Biochemist: This site asks a binder to do two jobs at once. Much of the surface is greasy, with leucines, prolines and a tryptophan that want to be buried, yet acidic residues and an arginine sit close by and need suitable partners. The target is an oxygen-binding protein from Herbaspirillum, and the binder is a 75-residue minibinder.
Target sequence: MLRGPQQAICDPPVVPQPAHRLLALCEESGLRRLVLHHMRRLRHSPLFARSHHCFDCVTSRTADFVVESCGGPLYYSRRHAHLQAGAGLPLLLDEAGRELWLVQLWHTFDDIGFPPALRADFWAWAEPLSLHLLVRHALIEPPRRYPYELVRSWFHSPATDMLPPIADLIRPSGRSEP
Starting binder sequence: SEKSSAEYLKQLKELFEKLEKKFADSKDEDVKEILEKLKFWVEIFEKKVSDPEGSNNPYLKIRIRIVIRFVKNLL

Structure prediction before any mutation:
């Protein structure tokens, strides 16, 4: 069950409670750092809604939501009570946007050295959450599911490293090597 | 019911041809750079799809779908 704003969950899969050890071991600062770096990877993507007015504000709201959802203080509920449920979080416009959101989360784990023992726990919450972040008409039936071990198997394959970097889609002047 | 990597690649190639026609007379250097980059990605995807190990990798489909969406945004 999500701890943030109340939302209807009848159509997308139920989002499980985040594991308690996420907050216990990462603390608020670790979770906020994960969100910050994930949002930085997404910042200039053309595949997401563009209605944000302030990158730092959206990032802070998202981090408040993640910390609260993991059992922390009610930062999101208290600071953003004036928002409709989910309105303060980035929306995913289509399934390709959700797939990009997930792939960039995976890479963020490596970027910041997120504790390997906690990666599957965070993913188990974030992957179904991403289905709730889709605009309603973009939800595929049945939804594609990307459990942690499936994605892990992709990135332990040498063939995956041969593909062009995703970041190249968002840096028109950046044809530099990875 | 789900498309194969080859079917997604065919879709991407058709969309890329439309994009090339749309910008055939463009002198914008940013547009030229994007088109060259997309052509390179299509060539990489062609090699990966023709390889049996590549065609069985579900991540390849995801990457092709992402590029399809990017091309659609430019059309």
């Amino acid at each position: 069950m999500l701890r943030g704003p109340q939302q209807a969950i009848c159509d997308p899969p139920v989002v499980p409670q985040p594991a308690h050890r996420l907050l216990a071991l990462c603390e608020e600062s670790g979770l906020r750092r994960l969100v910050l770096h994930h949002m930085r990877r997404l910042r200039h993507s053309p595949l997401f809604a563009r209605s944000h007015h302030c990158f730092d504000c959206v990032t802070s709201r998202t981090a408040d939501f993640v910390v609260e959802s993991c059992g922390g203080p009610l930062y999101y509920s208290r600071r953003h009570a004036h928002l409709q449920a989910g309105a303060g979080l980035p929306l995913l416009l289509d399934e390709a946007g959700r797939e990009l959101w997930l792939v960039q989360l995976w890479h963020t784990f490596d970027d910041i050295g997120f504790p390997p023992a906690l990666r599957a726990d965070f993913w188990a919450w974030a992957e179904p959450l991403s289905l709730h972040l889709l605009v309603r008409h973009a939800l595929i039936e049945p939804p594609r599911r990307y459990p942690y071990e499936l994605v892990r198997s992709w990135f332990h394959s040498p063939a995956t490293d041969m593909l062009p970097p995703i970041a190249d889609l968002i840096r028109p002047s950046g044809r530099s090597e990875p | 019911s789900e498309k194969s990597s080859a079917e997604y690649l065919k879709q991407l190639k058709e969309l890329f041809e439309k994009l090339e026609k749309k910008f055939a007379d463009s002198k914008d250097e940013d547009v030229k750079e994007i088109l060259e980059k997309l052509k390179f990605w299509v060539e990489i995807f062609e090699k990966k799809v023709s390889d049996p190990e590549g065609s069985n990798n579900p991540y390849l489909k995801i990457r092709i779908r992402i590029v399809i969406r990017f091309v659609k945004n430019l059309l």
How does the starting design handle both jobs?

Structural biologist: Mostly with its second and third helices. In helix 3, the binder's Tyr59 and Ile62 rest against the target's Trp154, Arg65 pairs with Glu99, and Arg69 pairs with Asp94. In helix 2, Trp41 and Phe45 cover Pro164 and Leu163. These structures and outcomes are all computed, not measured, so read every binding effect as a prediction.

Biochemist: Take helix 3 first, with arginine in place of Ile62. Is that mutant a stronger or weaker binder than the parent?

Structural biologist: Weaker, by a large predicted margin, so the parent stays. Ile62 packs on the target's Glu99, Tyr146 and Trp154. With arginine, the model finds no placement it can trust. A likely reason is that a long, charged side chain is a poor replacement for a greasy one against Trp154.

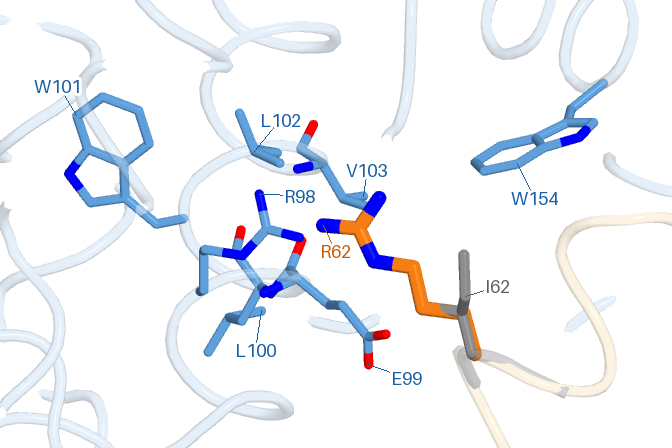
Arginine (orange) in place of Ile62 (gray), laid onto the earlier design's pose, with target residues including Glu99, Val103 and Trp154 in blue. Dashes in these pictures mark polar contacts in a single prediction; the description keeps to bonds found in a majority of the models.

Biochemist: Now a double mutant of the same parent: proline in place of Tyr59 and methionine in place of Ile62. Favourable or unfavourable?

Structural biologist: Unfavourable, and predicted to be far worse; the parent is kept. Tyr59 touches the target's Val103, Trp154, Phe155, Thr160 and Leu163, and neither new residue has a reliable placement. Proline tends to disrupt a helix, which may contribute, but the two mutations can't be separated here.

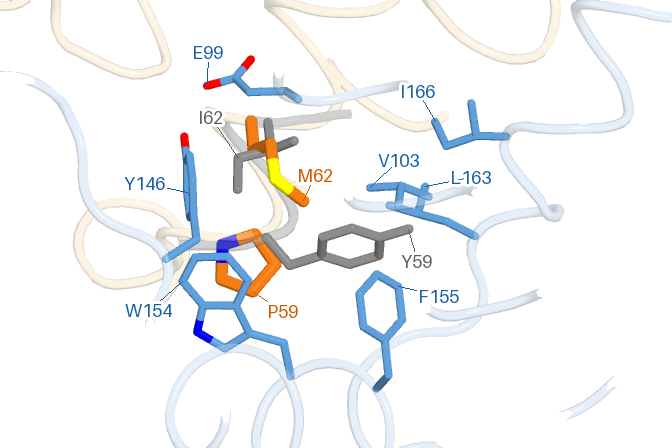
Proline in place of Tyr59 and methionine in place of Ile62, with the target's Glu99, Val103, Tyr146, Trp154, Phe155, Leu163 and Ile166.

Biochemist: Next, tyrosine in place of Arg65, also in helix 3. Gain, loss or neutral?

Structural biologist: A loss, and a large one by prediction, so the parent is unchanged. Arg65 forms a salt bridge with the target's Glu99, hydrogen-bonds to Tyr146 and packs on Arg144, despite sharing that residue's charge. The tyrosine mutant has no dependable pose. Tyrosine has no positive charge to offer Glu99, which probably hurts.

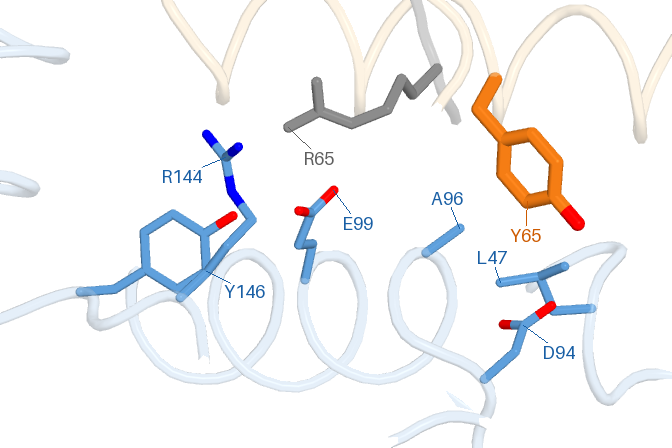
Tyrosine in place of Arg65, with the target's Leu47, Asp94, Ala96, Glu99, Arg144 and Tyr146.

Biochemist: What about valine in place of Tyr59, on its own? Would it bind better or worse than the parent?

Structural biologist: Far worse, according to the model, and the parent carries on. Tyr59 spans five target residues, from Val103 to Leu163. The valine mutant gives no pose to rely on. Valine is greasy but small and has no ring, so it probably can't fill the same space.

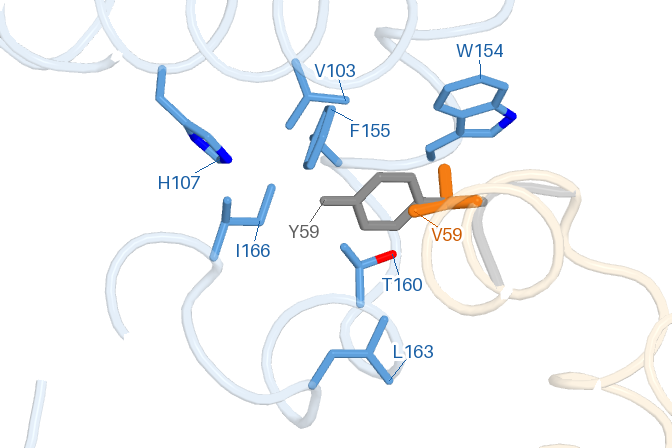
Valine in place of Tyr59, laid onto the earlier design's pose, with target residues including Val103, Trp154, Phe155, Thr160 and Leu163.

Biochemist: Another pair: threonine in place of Gly54, in the loop before helix 3, and tyrosine in place of Asn73, near that helix's far end. Stronger or weaker?

Structural biologist: Stronger, by a plain predicted margin, so this double mutant becomes the parent. Gly54 had no steady contact, whereas Thr54 packs on the target's Ala159. Asn73 made a hydrogen bond to the backbone of Pro46; Tyr73 packs on that proline instead. Lys48 loses its packing on Leu163. An aromatic ring suits a proline surface, but nothing shows which mutation brings the gain.

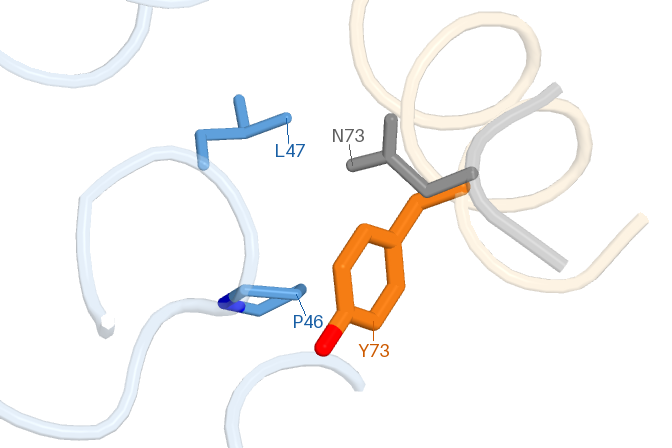
Tyrosine in place of Asn73, with the target's Pro46 and Leu47.

Biochemist: On that new parent, move to helix 2: phenylalanine in place of Leu38 and histidine in place of Phe45. Favourable or unfavourable?

Structural biologist: Unfavourable, with a large predicted drop; the parent stands. Phe38 gains packing on the target's Pro164 and Ile166, where Leu38 had only grazed Leu169. His45, however, loses Phe45's hold on Leu163, and the whole binder shifts, costing Trp41 and Ile44 some of their contacts. Histidine is more polar than phenylalanine, which may suit Leu163 poorly, though the pair can't be untangled.

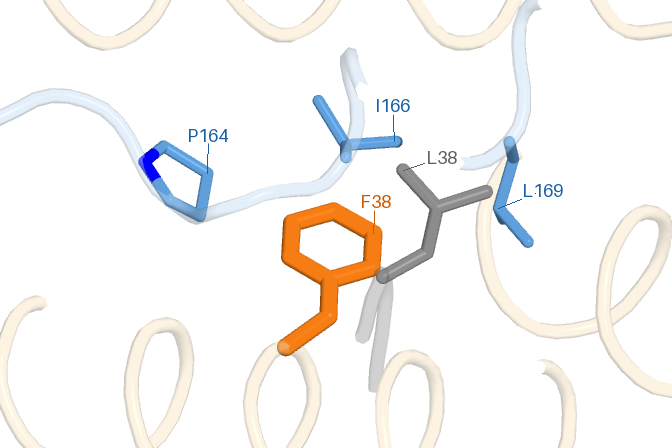
Phenylalanine in place of Leu38, with the target's Pro164, Ile166 and Leu169.

Biochemist: Then leucine in place of Tyr59 together with proline in place of Tyr73. How would you label that?

Structural biologist: As a loss, predicted to be large, so the parent remains. Leu59 still reaches the target's Trp154 and Phe155 but gives up Val103, Thr160 and Leu163. Pro73 has no steady contact, so the packing on Pro46 goes too. Leucine's smaller reach may matter, but either mutation could be responsible.

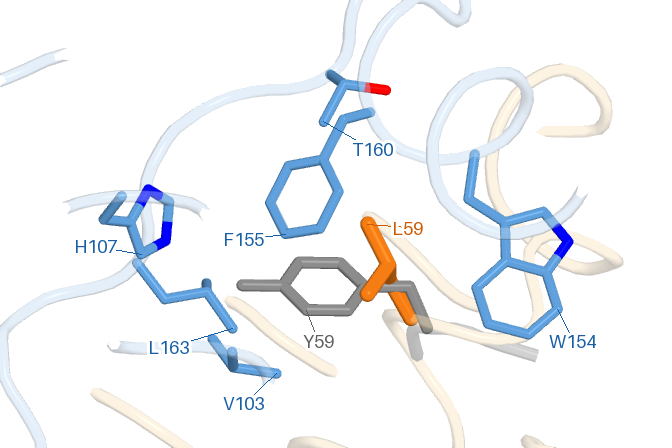
Leucine in place of Tyr59, with the target's Val103, His107, Trp154, Phe155, Thr160 and Leu163.

Biochemist: Back to the loop, with histidine in place of Asn57. Better or worse than the parent?

Structural biologist: Better, by a plain predicted margin, and it becomes the new parent. Asn57 hydrogen-bonds to the target's Ser157. His57 trades that for packing on Trp154 and Ala159, even though Pro58 lets go of Trp154 and Tyr8 loses a hydrogen bond to Arg144. As the only mutation, it earns the credit, perhaps because its aromatic ring suits Trp154.

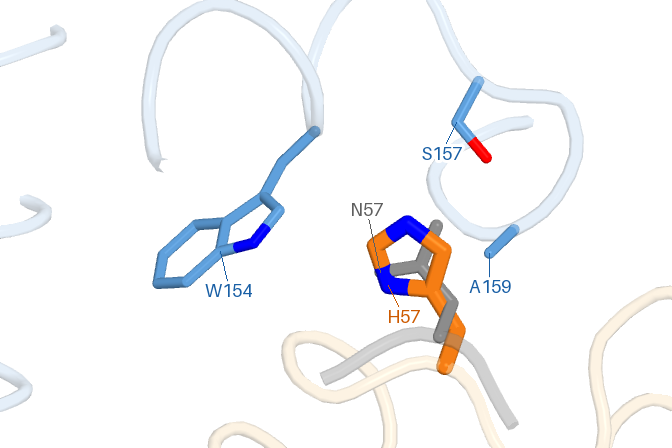
Histidine in place of Asn57, with the target's Trp154, Ser157 and Ala159.

Biochemist: If histidine works there, try it in place of Tyr59 in this parent. Stronger or weaker?

Structural biologist: Weaker, and by a lot in the prediction; the parent holds. Tyr59 still has its five target contacts, and the histidine mutant has no pose worth trusting. Histidine does have a ring, but it is smaller and more polar than tyrosine, so it may fill this greasy spot less well.

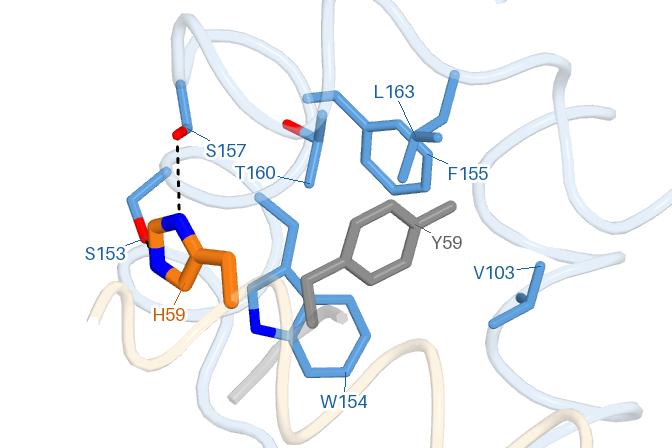
Histidine in place of Tyr59, with target residues including Val103, Trp154, Phe155, Thr160 and Leu163.

Biochemist: And serine in place of Arg65?

Structural biologist: Unfavourable, with a large predicted penalty, so the parent is retained. In this parent, Arg65 still pairs with the target's Glu99 and packs on Arg144. With serine, the model can't place the binder reliably. Serine is short and uncharged, so it can't replace the salt bridge.

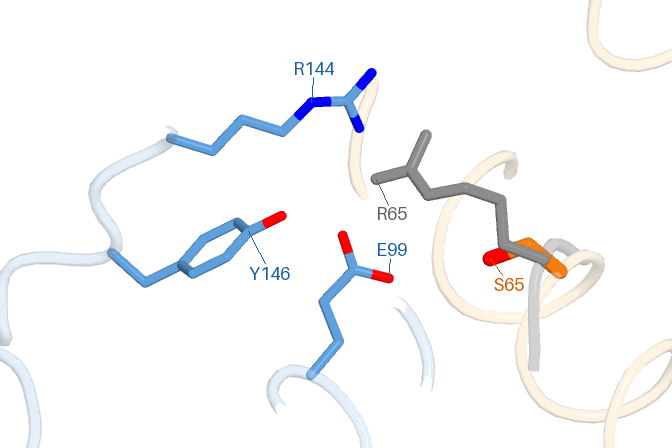
Serine in place of Arg65, with the target's Glu99, Arg144 and Tyr146.

Biochemist: Suppose the loop becomes greasier, with leucine in place of Thr54 and isoleucine in place of His57. Gain, loss or neutral?

Structural biologist: A loss, and a large one as modelled; the parent stays. Leu54 keeps Thr54's contact with the target's Ala159. Ile57 also touches Ala159 but no longer packs on Trp154, and Phe45 loses Leu163. Losing the aromatic ring at position 57 may be part of it, though the two mutations came together.

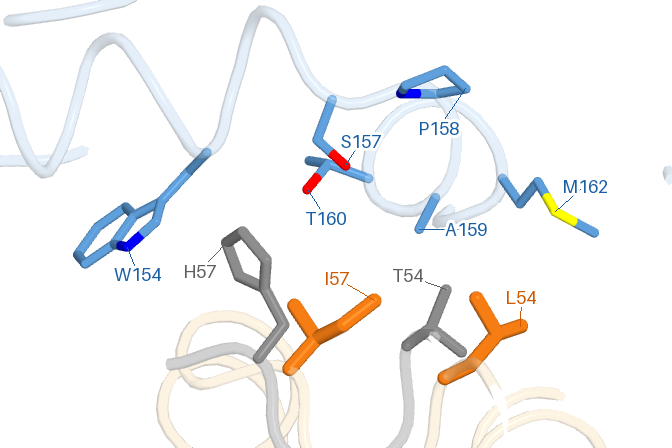
Leucine in place of Thr54 and isoleucine in place of His57, with target residues including Trp154, Ser157, Ala159 and Met162.

Biochemist: Now proline in place of Lys48 in helix 2, with lysine in place of Arg63 in helix 3. Better or worse?

Structural biologist: Far worse in the prediction, so the parent is not replaced. Lys48 hydrogen-bonds to the backbone of the target's Asp161; Pro48 only packs on Leu163. Lys63 keeps all of Arg63's contacts, including the hydrogen bond to the backbone of Pro164. That makes proline, a poor fit within a helix, the likelier culprit, but the pair doesn't prove it.

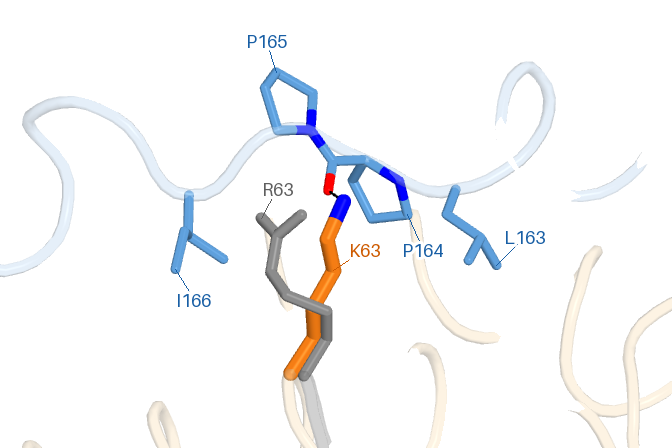
Lysine in place of Arg63, with the target's Leu163, Pro164, Pro165 and Ile166.

Biochemist: Two gentler swaps: phenylalanine in place of Trp41 and lysine in place of Arg65. Is the mutant stronger or weaker?

Structural biologist: Weaker, again by a large predicted margin, and the parent continues. Phe41 still packs on the target's Pro164 and Leu169 and adds Asp168. Lys65 keeps the salt bridge with Glu99 but swaps packing on Arg144 for packing on Ala96. These contacts don't account for so large a drop, and the mutations aren't separated.

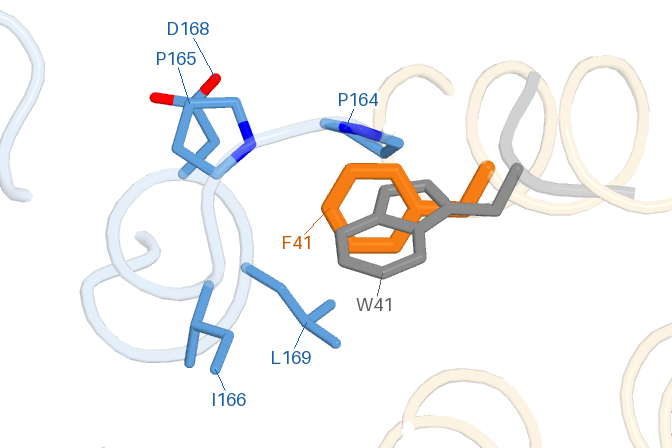
Phenylalanine in place of Trp41, with the target's Pro164, Pro165, Ile166, Asp168 and Leu169.

Biochemist: Phenylalanine in place of Ile62, with valine in place of Tyr73?

Structural biologist: Unfavourable, and predicted to be much worse; the parent stands. Ile62 packs on the target's Glu99, Tyr146 and Trp154, and Tyr73 on Pro46. Neither replacement has a trustworthy position. Phenylalanine is greasy but bulkier than isoleucine and may not fit, while valine gives up tyrosine's ring. Either could be to blame.

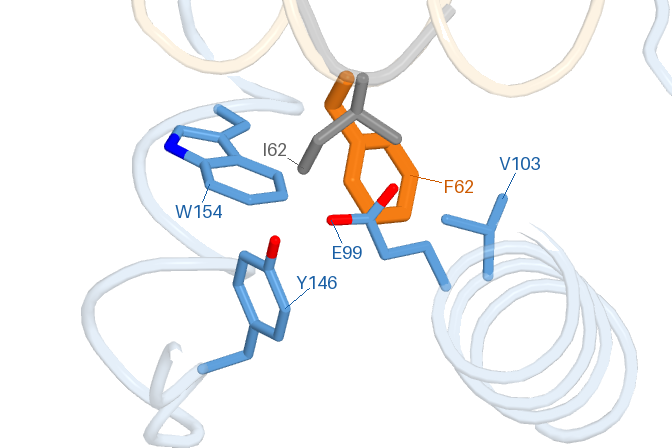
Phenylalanine in place of Ile62, with the target's Glu99, Val103, Tyr146 and Trp154.

Biochemist: Lys48 deserves a test by itself. What label does alanine in its place get?

Structural biologist: Loss, a large one in the prediction, and the parent is kept. The hydrogen bond to the backbone of the target's Asp161 disappears, and Ala48 makes only slight contact with Met162. Trp41 gains Ile166, but Tyr59 loses Leu163. Alanine is too short and nonpolar to replace lysine's hydrogen bond, which is probably what costs it.

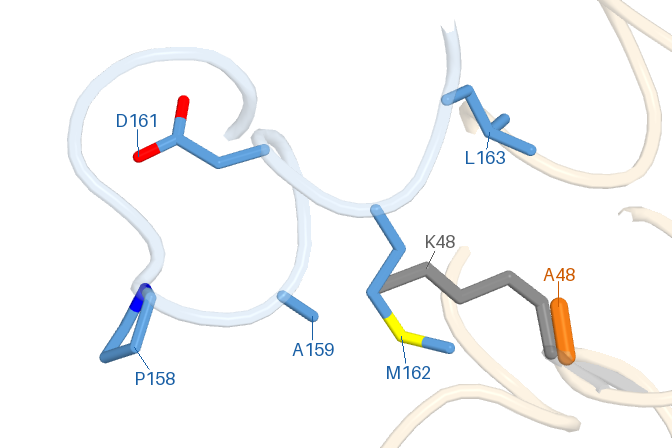
Alanine in place of Lys48, with the target's Pro158, Ala159, Asp161, Met162 and Leu163.

Biochemist: And glutamate in place of Lys48, which is polar but oppositely charged?

Structural biologist: Expected to bind far worse than the parent, which stays in place. The hydrogen bond at the target's Asp161 goes again, and Glu48 has only a marginal contact with Leu163. The binder also shifts, with Ile44 losing Pro164 and Phe45 losing Leu163. A negative charge near acidic Asp161 is plausibly unwelcome.

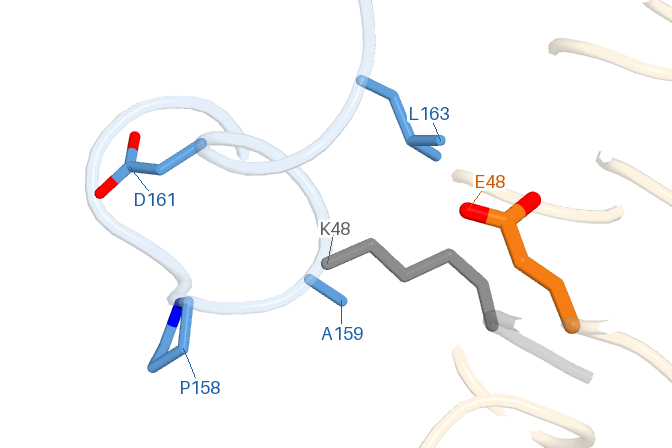
Glutamate in place of Lys48, with the target's Pro158, Ala159, Asp161 and Leu163.

Biochemist: Methionine in place of Ile66, in helix 3, looks conservative. Stronger or weaker?

Structural biologist: Weaker, with a large predicted loss, so the parent is unchanged. Yet Met66 packs on the same target residues as Ile66, namely Glu99 and Leu100. The contacts don't explain this result.

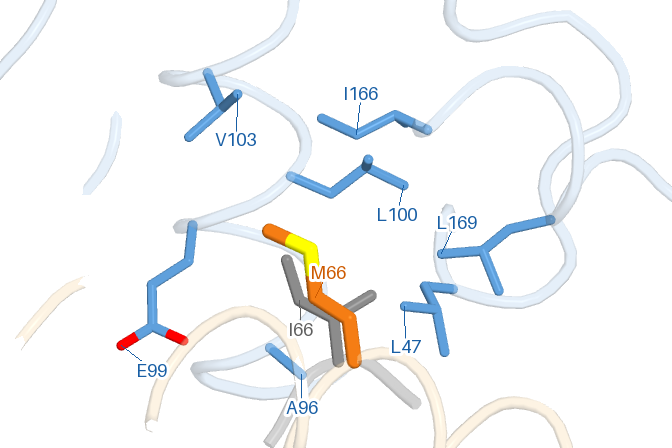
Methionine in place of Ile66, with target residues including Ala96, Glu99, Leu100, Val103 and Ile166.

Biochemist: Last, histidine in place of Arg65. Favourable or unfavourable?

Structural biologist: Unfavourable, by a large predicted margin, and the parent survives. Arg65's salt bridge with the target's Glu99 and its packing on Arg144 have no reliable replacement, as the model finds no firm pose. Histidine is shorter and often uncharged, so it is probably a weaker partner for Glu99.

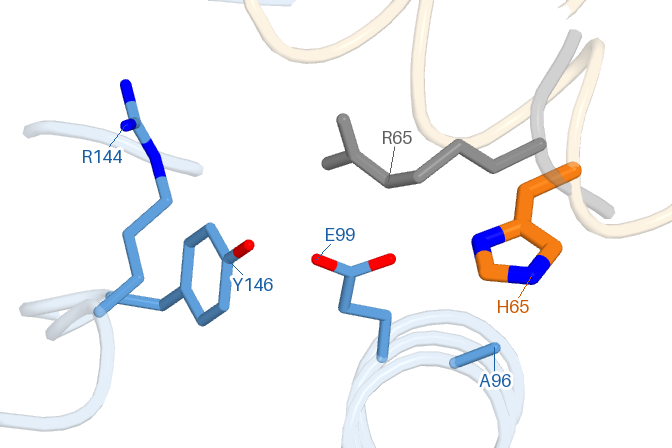
Histidine in place of Arg65, with the target's Ala96, Glu99, Arg144 and Tyr146.

Biochemist: So which design comes out on top?

Structural biologist: The parent with Thr54, His57 and Tyr73, which is predicted to be far better than the starting design.
Final binder sequence: SEKSSAEYLKQLKELFEKLEKKFADSKDEDVKEILEKLKFWVEIFEKKVSDPETSNHPYLKIRIRIVIRFVKYLL

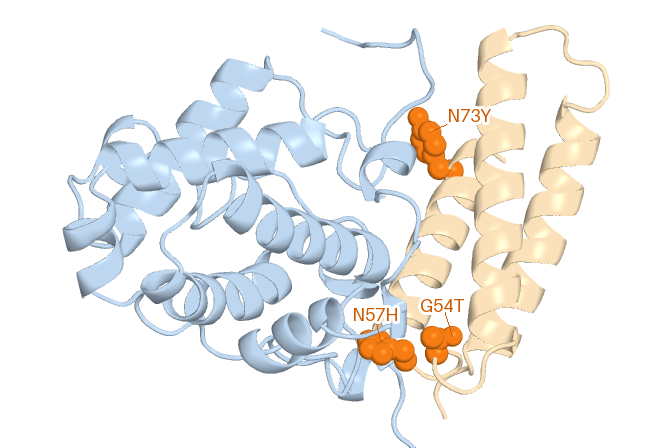
The whole final complex, with the target pale blue, the binder pale orange and the side chains that differ from the start shown as orange spheres.

Biochemist: What does this target want from a binder, then?

Structural biologist: The predictions favor a large aromatic at position 59, where tyrosine covers the target's Val103, Trp154, Phe155, Thr160 and Leu163; valine and histidine each fail there alone. Position 62 favors isoleucine against Trp154 and Tyr146. Arginine fails there by itself, while methionine and phenylalanine were tried only alongside other mutations. Position 66 also favors isoleucine, for reasons the contacts don't reveal.

Biochemist: And the polar positions?

Structural biologist: Keep arginine at 65, facing Glu99: tyrosine, serine and histidine all fare far worse. Lysine keeps the salt bridge but was tested only with a change at Trp41, so its own effect is open. Keep lysine at 48 for the backbone of Asp161, and avoid alanine or glutamate there. In the loop, histidine at 57 is favored for packing on Trp154 and Ala159. Thr54 and Tyr73 arrived together, so their gain is shared; they offer contacts to Ala159 and Pro46. In short, the model favors broad, greasy cover around Trp154 and Leu163, with positive charge kept opposite Glu99. Whether any of these designs really binds is still unknown.